Binder variants against a Streptomycetaceae acyl carrier protein

Target, acyl carrier protein: MEPVYDVMTRLLTEHFGVPEDQIRPDATFEALEFDSLARLELGMVLADTFGVSLPEDQVDMTLAEAAEHLTAAVGAAAAAESLQKAVR

Starting minibinder: MPPEQRARLMRRMIGLAKDIRLGHRAYRRNERFANEEELLRWVYGQYDALRAQLDEEEQRELDRRFQRFLAAYRRELVRLARERAAAA

The two are predicted to dock like this:
């Protein structure tokens, strides 16, 4: 399984056109100039890619933190689905 | 709505959002659109063109998601207008 960070950063370069030299784990979405429009668009892209989303009110979130949130959210969604199947 | 239909709609909405974001970026840089009226006519034209190709259920999903996107967009336009007035 490819790391979430790597998938996310590829989306940033390929879809959003973020220069690779600006992609660092400690960079924030604010530093990458993600305004409200870009963040809403990113939410749709992440939902399409991972099935989960980031909190929209986290403007100073770093790329590493975003990857951690997405990893946890994907894990929580998988755990919830497994629990539903077990109850049935 | 079938999962394949939902995925296709999501990708079309992502494309629309990207087009609008890049159009706004070009307006902000004085590279496209002579004024805000021309930009907004184009933006709503893009939205209406997609909407016309969708069935009623898809239209409701588009409208629901893009109302938030368009609201955010209007806020960015107000911000830009204030910045330009302050620089004058």
């Amino acid at each position: 399984m490819e790391p979430v960070y790597d998938v996310m950063t590829r989306l940033l370069t390929e879809h959003f056109g973020v220069p690779e030299d600006q992609i660092r784990p400690d960079a924030t979405f604010e530093a990458l100039e993600f305004d409200s429009l870009a963040r809403l668009e990113l939410g749709m892209v992440l939902a399409d890619t991972f099935g989960v989303s980031l909190p929209e009110d986290q403007v100073d979130m770093t790329l590493a933190e975003a990857a951690e949130h997405l990893t946890a959210a994907v894990g929580a969604a998988a755990a919830a689905e497994s629990l539903q199947k077990a109850v049935r | 709505m079938p999962p394949e239909q939902r995925a296709r709609l999501m990708r079309r909405m992502i494309g629309l959002a990207k087009d609008i974001r890049l159009g706004h970026r070009a307006y902000r840089r004085n590279e496209r659109f002579a004024n805000e009226e021309e930009l907004l006519r184009w933006v709503y034209g893009q939205y209406d063109a997609l909407r016309a190709q969708l069935d009623e259920e898809e239209q409701r999903e588009l409208d629901r998601r893009f109302q938030r996107f368009l609201a955010a967009y209007r806020r960015e336009l107000v911000r830009l207008a204030r910045e330009r007035a302050a620089a004058a």

All structures and binding outcomes here are computational estimates, and none has been measured.

According to the prediction, E76I makes the binder worse at holding the target. In the parent, the best design so far, E76 on helix 3 lies against target D35 and L37. Isoleucine removes the like-charge pairing with D35, but its branched side chain may fit this helical site poorly. The variant has no reliable pose to confirm this.

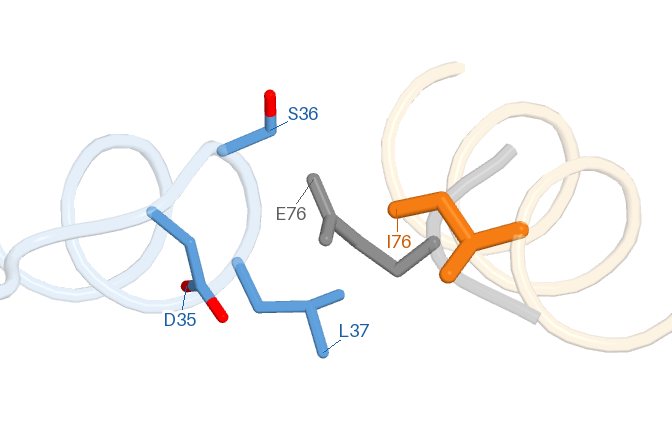
E76I overlaid on the parent's pose near target D35, S36 and L37, with the old side chain gray, the new one orange and target residues blue. In every panel, a dashed line is a polar contact in that particular model; only those that persist from model to model count as bonds in the text.

Note on I14E+R65E+R68W: predicted affinity falls sharply. In the parent, I14 on helix 1 rests on target M44, V45 and D48, while on helix 3 R65 meets target M44 and R68 grazes L40. The new contacts are uncertain. A carboxylate facing hydrophobic residues and an aspartate is a likely cost, though the three changes are not separated.

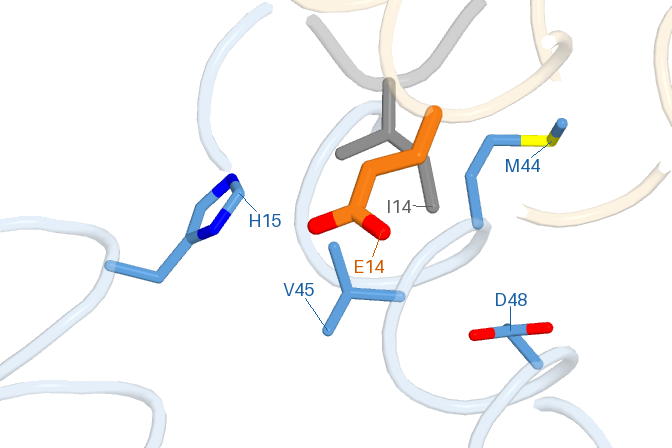
I14E beside target H15, M44, V45 and D48.

K18Q is expected to weaken the complex. Binder K18, on helix 1, leans on target H15 and hydrogen-bonds to its backbone. The variant cannot be placed with confidence. Glutamine can also donate a hydrogen bond, so the loss suggests that lysine's reach or charge matters.

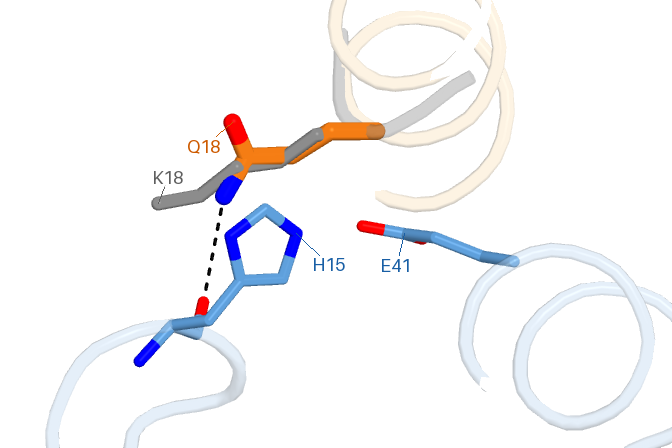
K18Q with target H15 and E41.

The prediction makes A17K much worse at holding the target. Binder A17, on helix 1, sits against target E41. Lysine could in principle pair with that glutamate, but no dependable pose emerges. The space probably suits a methyl group and little more.

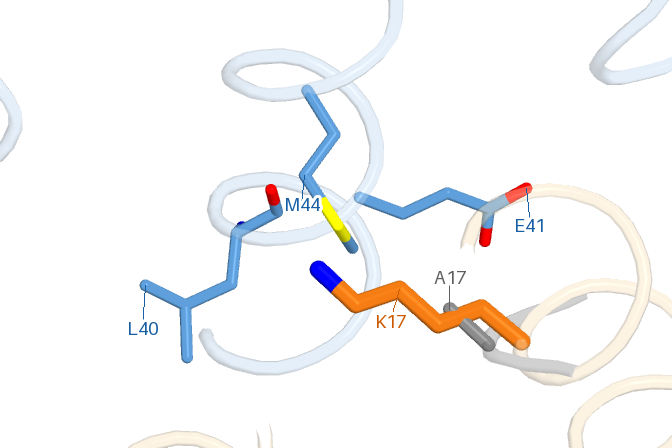
A17K overlaid on the parent's pose, near target L40, E41 and M44.

For I14V+K18D+A72T, computed affinity drops, and the binding geometry is unresolved. Valine shortens the side chain covering target M44 and V45, and aspartate cannot donate lysine's hydrogen bond to target H15. Threonine adds bulk on helix 3, where A72 only skims target S36, L37 and L40. Any of these could contribute.

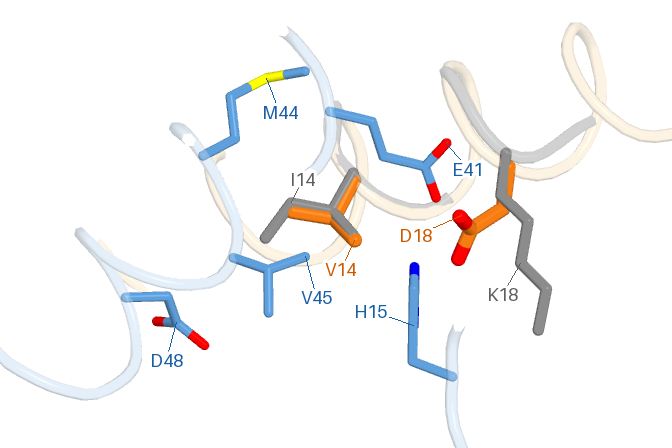
I14V and K18D on the parent's pose, with target H15, E41, M44, V45 and D48.

R21M is expected to weaken the complex greatly. Binder R21, on helix 1, lies along target F16 and A38 and forms a salt bridge with E41. Methionine keeps a long nonpolar chain but has no charge, and the variant finds no convincing pose. The salt bridge therefore looks important.

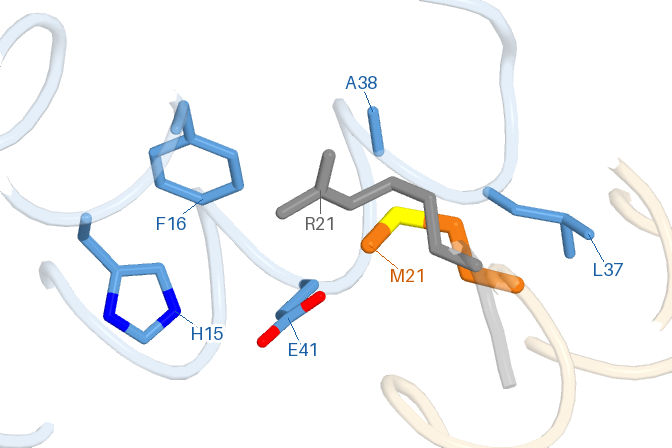
R21M among target H15, F16, L37, A38 and E41.

By the prediction, R65T makes the binder better at holding the target. Binder R65 rests on target M44, whereas threonine makes no lasting contact, so the contacts do not explain the gain. This variant becomes the parent.

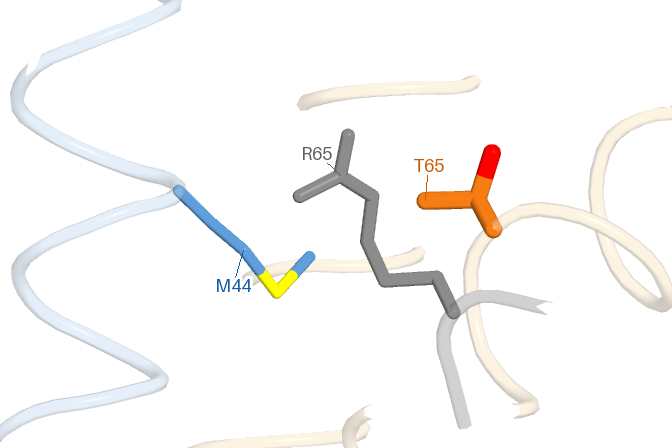
R65T and target M44.

Note on R68G: modelled affinity weakens. Binder R68 only brushes target L40, and glycine keeps no consistent contact. Elsewhere, binder F66 gains contact with target M44, but the hydrogen bonds from binder K18 to target H15 and from binder E76 to target S36 disappear. Glycine may loosen helix 3 and shift the interface.

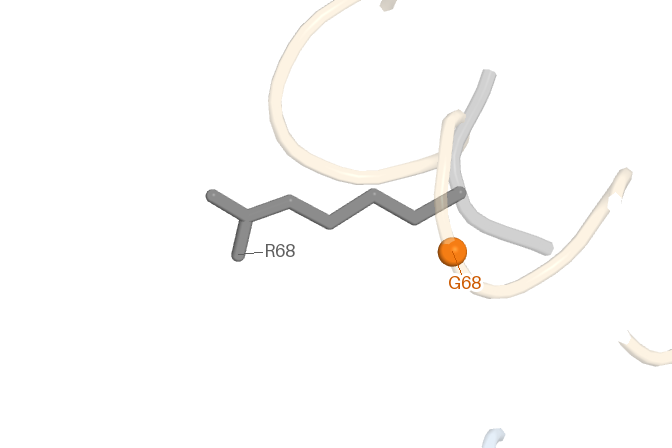
R68G, with no target residue near enough to draw.

M10Y+I14W+R68Y is expected to leave the complex much weaker. The parent's M10, on helix 1, and I14 both press on target M44, while R68 lies at the edge of target L40. With no trustworthy pose, crowding by the new aromatic rings around M44 is plausible but cannot be pinned on one change.

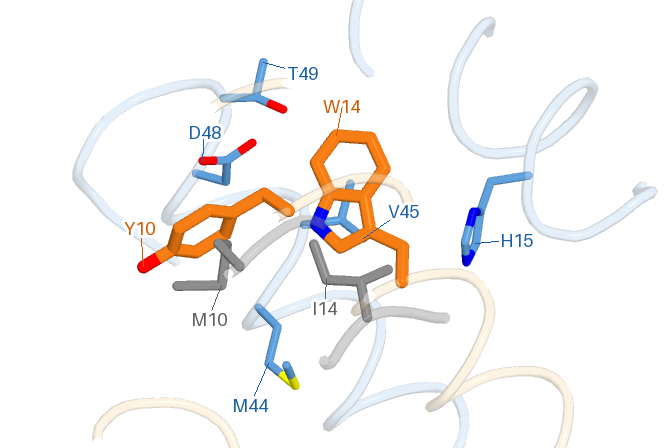
I14W and M10Y near target H15, M44, V45, D48 and T49.

According to the prediction, Y73E makes the binder far worse at holding the target. Binder Y73, on helix 3, contacts target L37, and where the glutamate would sit is unclear. A charged group is probably a poor partner for that leucine.

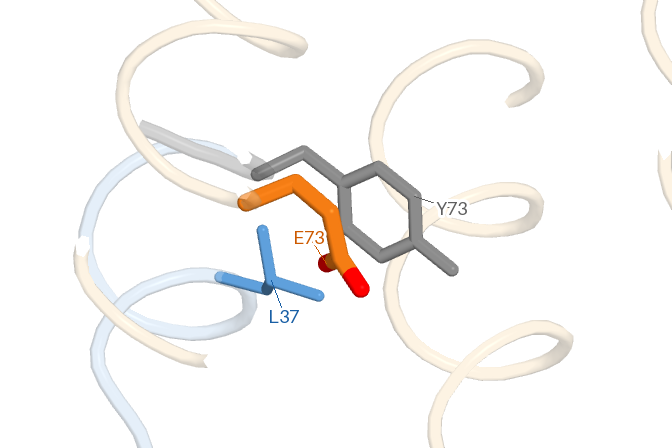
Y73E overlaid on the parent's pose beside target L37.

For A17K+R21W+Y73V, predicted affinity falls steeply, and no firm pose results. The variant repeats A17K, already costly alone, removes the salt bridge from binder R21 to target E41, and shrinks the side chain facing target L37. Valine's own effect cannot be read in this company.

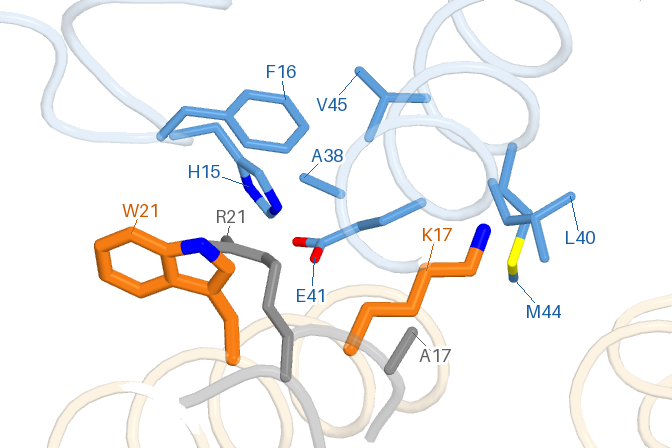
R21W and A17K on the parent's pose, near target residues including F16, A38, E41 and M44.

F69I is expected to strengthen the complex greatly. On helix 3, the parent's F69 contacts target L37, while isoleucine settles on L40 instead. Binder T65, R68 and A72 gain contacts with target M44, L40 and S36 respectively, although binder Y73 loses its packing on L37. The smaller hydrophobic side chain may let the helix lie closer along the target. The parent now carries R65T+F69I.

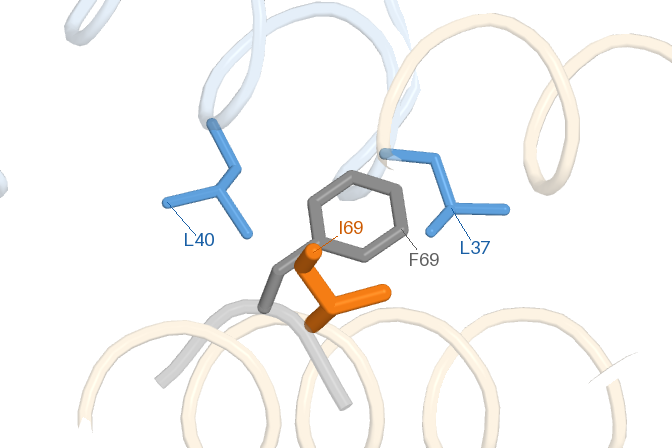
F69I with target L37 and L40.

The prediction makes M13T+I20V+R68P worse at holding the target. On helix 1, position 13 still only grazes target M44, and position 20 loses its faint contact with L37. Proline keeps R68's packing on target L40 but loses its salt bridge to E56. Binder M10 and T65 come away from target M44, while I69 gains M44 and Y73 regains L37. The missing charge and proline's tendency to distort helices are likely causes, though neither is isolated.

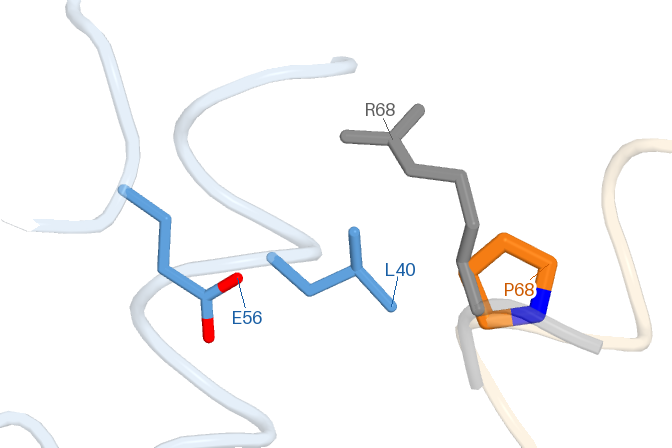
R68P beside target L40 and E56.

Note on R21V: computed affinity drops sharply. In this parent, R21 spans target F16, L37 and A38 and pairs with E41. The variant's placement is uncertain, but valine has neither the length nor the charge for that role, consistent with the loss for methionine.

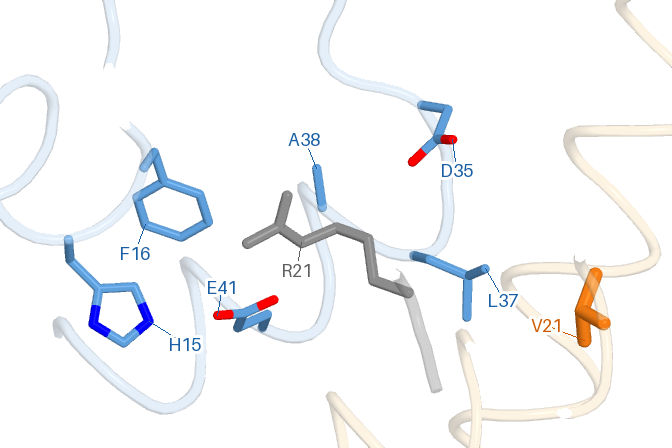
R21V overlaid on the parent's pose, near target residues including F16, L37, A38 and E41.

Y73L+E76L+R79K, all on helix 3, is expected to strengthen the complex. Binder L73 packs against target L37, which the tyrosine now scarcely reaches. L76 keeps contact with target D35 and L37 and removes the like-charge pairing, but gives up glutamate's hydrogen bonds to S36. The backbone of binder A72 gains a hydrogen bond to that serine. K79 loses arginine's marginal contact with target D35, and binder R68 stops packing on target L40.

Better coverage of L37 and less repulsion may explain the gain. Since E76I alone is unfavorable, simply removing that charge cannot take the credit. All three changes pass into the parent.

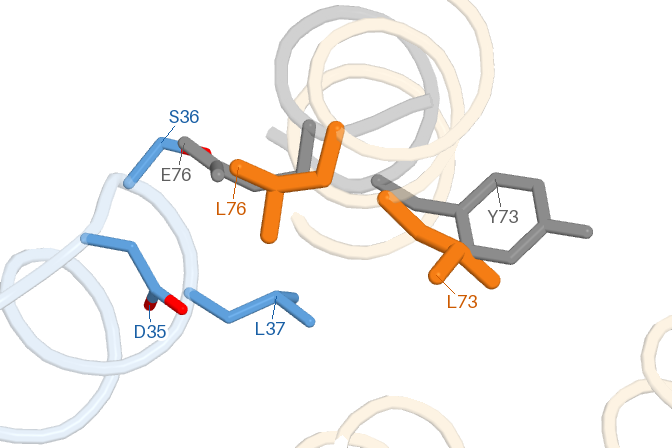
E76L and Y73L with target D35, S36 and L37.

According to the prediction, K18E+R21A+L76F makes the binder much worse at holding the target. The parent's K18 and R21 both meet target E41, so the variant removes two positive charges there and adds a negative one. Phenylalanine also enlarges the side chain beside target D35 and L37. No pose is secure, but the loss agrees with the single changes at 18 and 21.

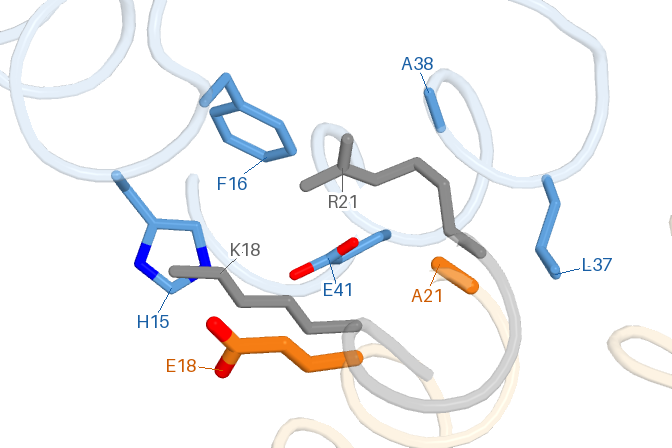
R21A and K18E among target H15, F16, L37, A38 and E41.

For M10N+I14F+R21W, modelled affinity is far lower, and the new contacts cannot be assigned. Binder M10 and I14 both cover target M44 and D48 in the parent, and here one turns polar and the other bulky. Tryptophan cannot replace R21's salt bridge to target E41. Each change may share in the loss.

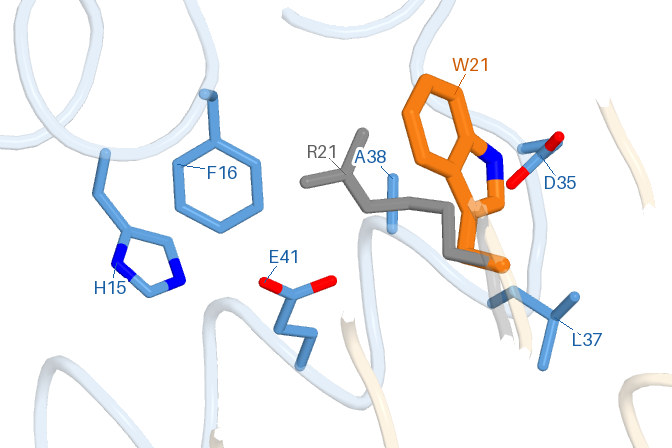
R21W overlaid on the parent's pose, near target residues including F16, L37, A38 and E41.

The best design overall carries R65T+F69I+Y73L+E76L+R79K. Its modelled interface is confident, and it is predicted to bind far better than the start.

Final sequence: MPPEQRARLMRRMIGLAKDIRLGHRAYRRNERFANEEELLRWVYGQYDALRAQLDEEEQRELDRTFQRILAALRRLLVKLARERAAAA

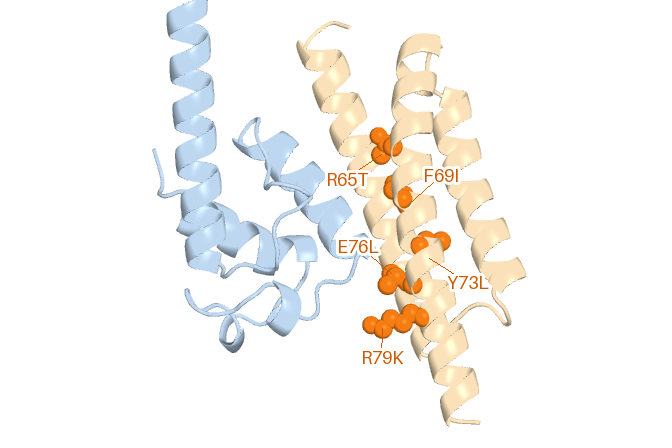
The whole final complex, with the target pale blue, the binder pale orange and side chains that differ from the start as orange spheres.

The predictions favor a binder that covers target L37, L40, M44 and V45 with mostly aliphatic side chains and meets the nearby acids with positive charges. On helix 1, that means R21 reaching target E41, K18 bonding to the backbone of target H15, and a small alanine at 17, each supported by single changes. Binder M10 and I14 cover the patch around target M44, though they are varied only in combinations. Binder R11 pairs with target D48 and is untested.

On helix 3, the predictions favor threonine over arginine at 65 and, strongly, isoleucine over phenylalanine at 69. Leucines at 73 and 76, favored as a set with K79, cover target L37. Binder A72 sits against target S36, and binder R68 pairs with target E56. The predictions disfavor losing the arginine at 21, a long side chain at 17, an acid at 73, glycine at 68 and isoleucine at 76. Combined changes also argue, less directly, against acids at 14 or 18, aromatic rings at 10 or 14, and proline at 68.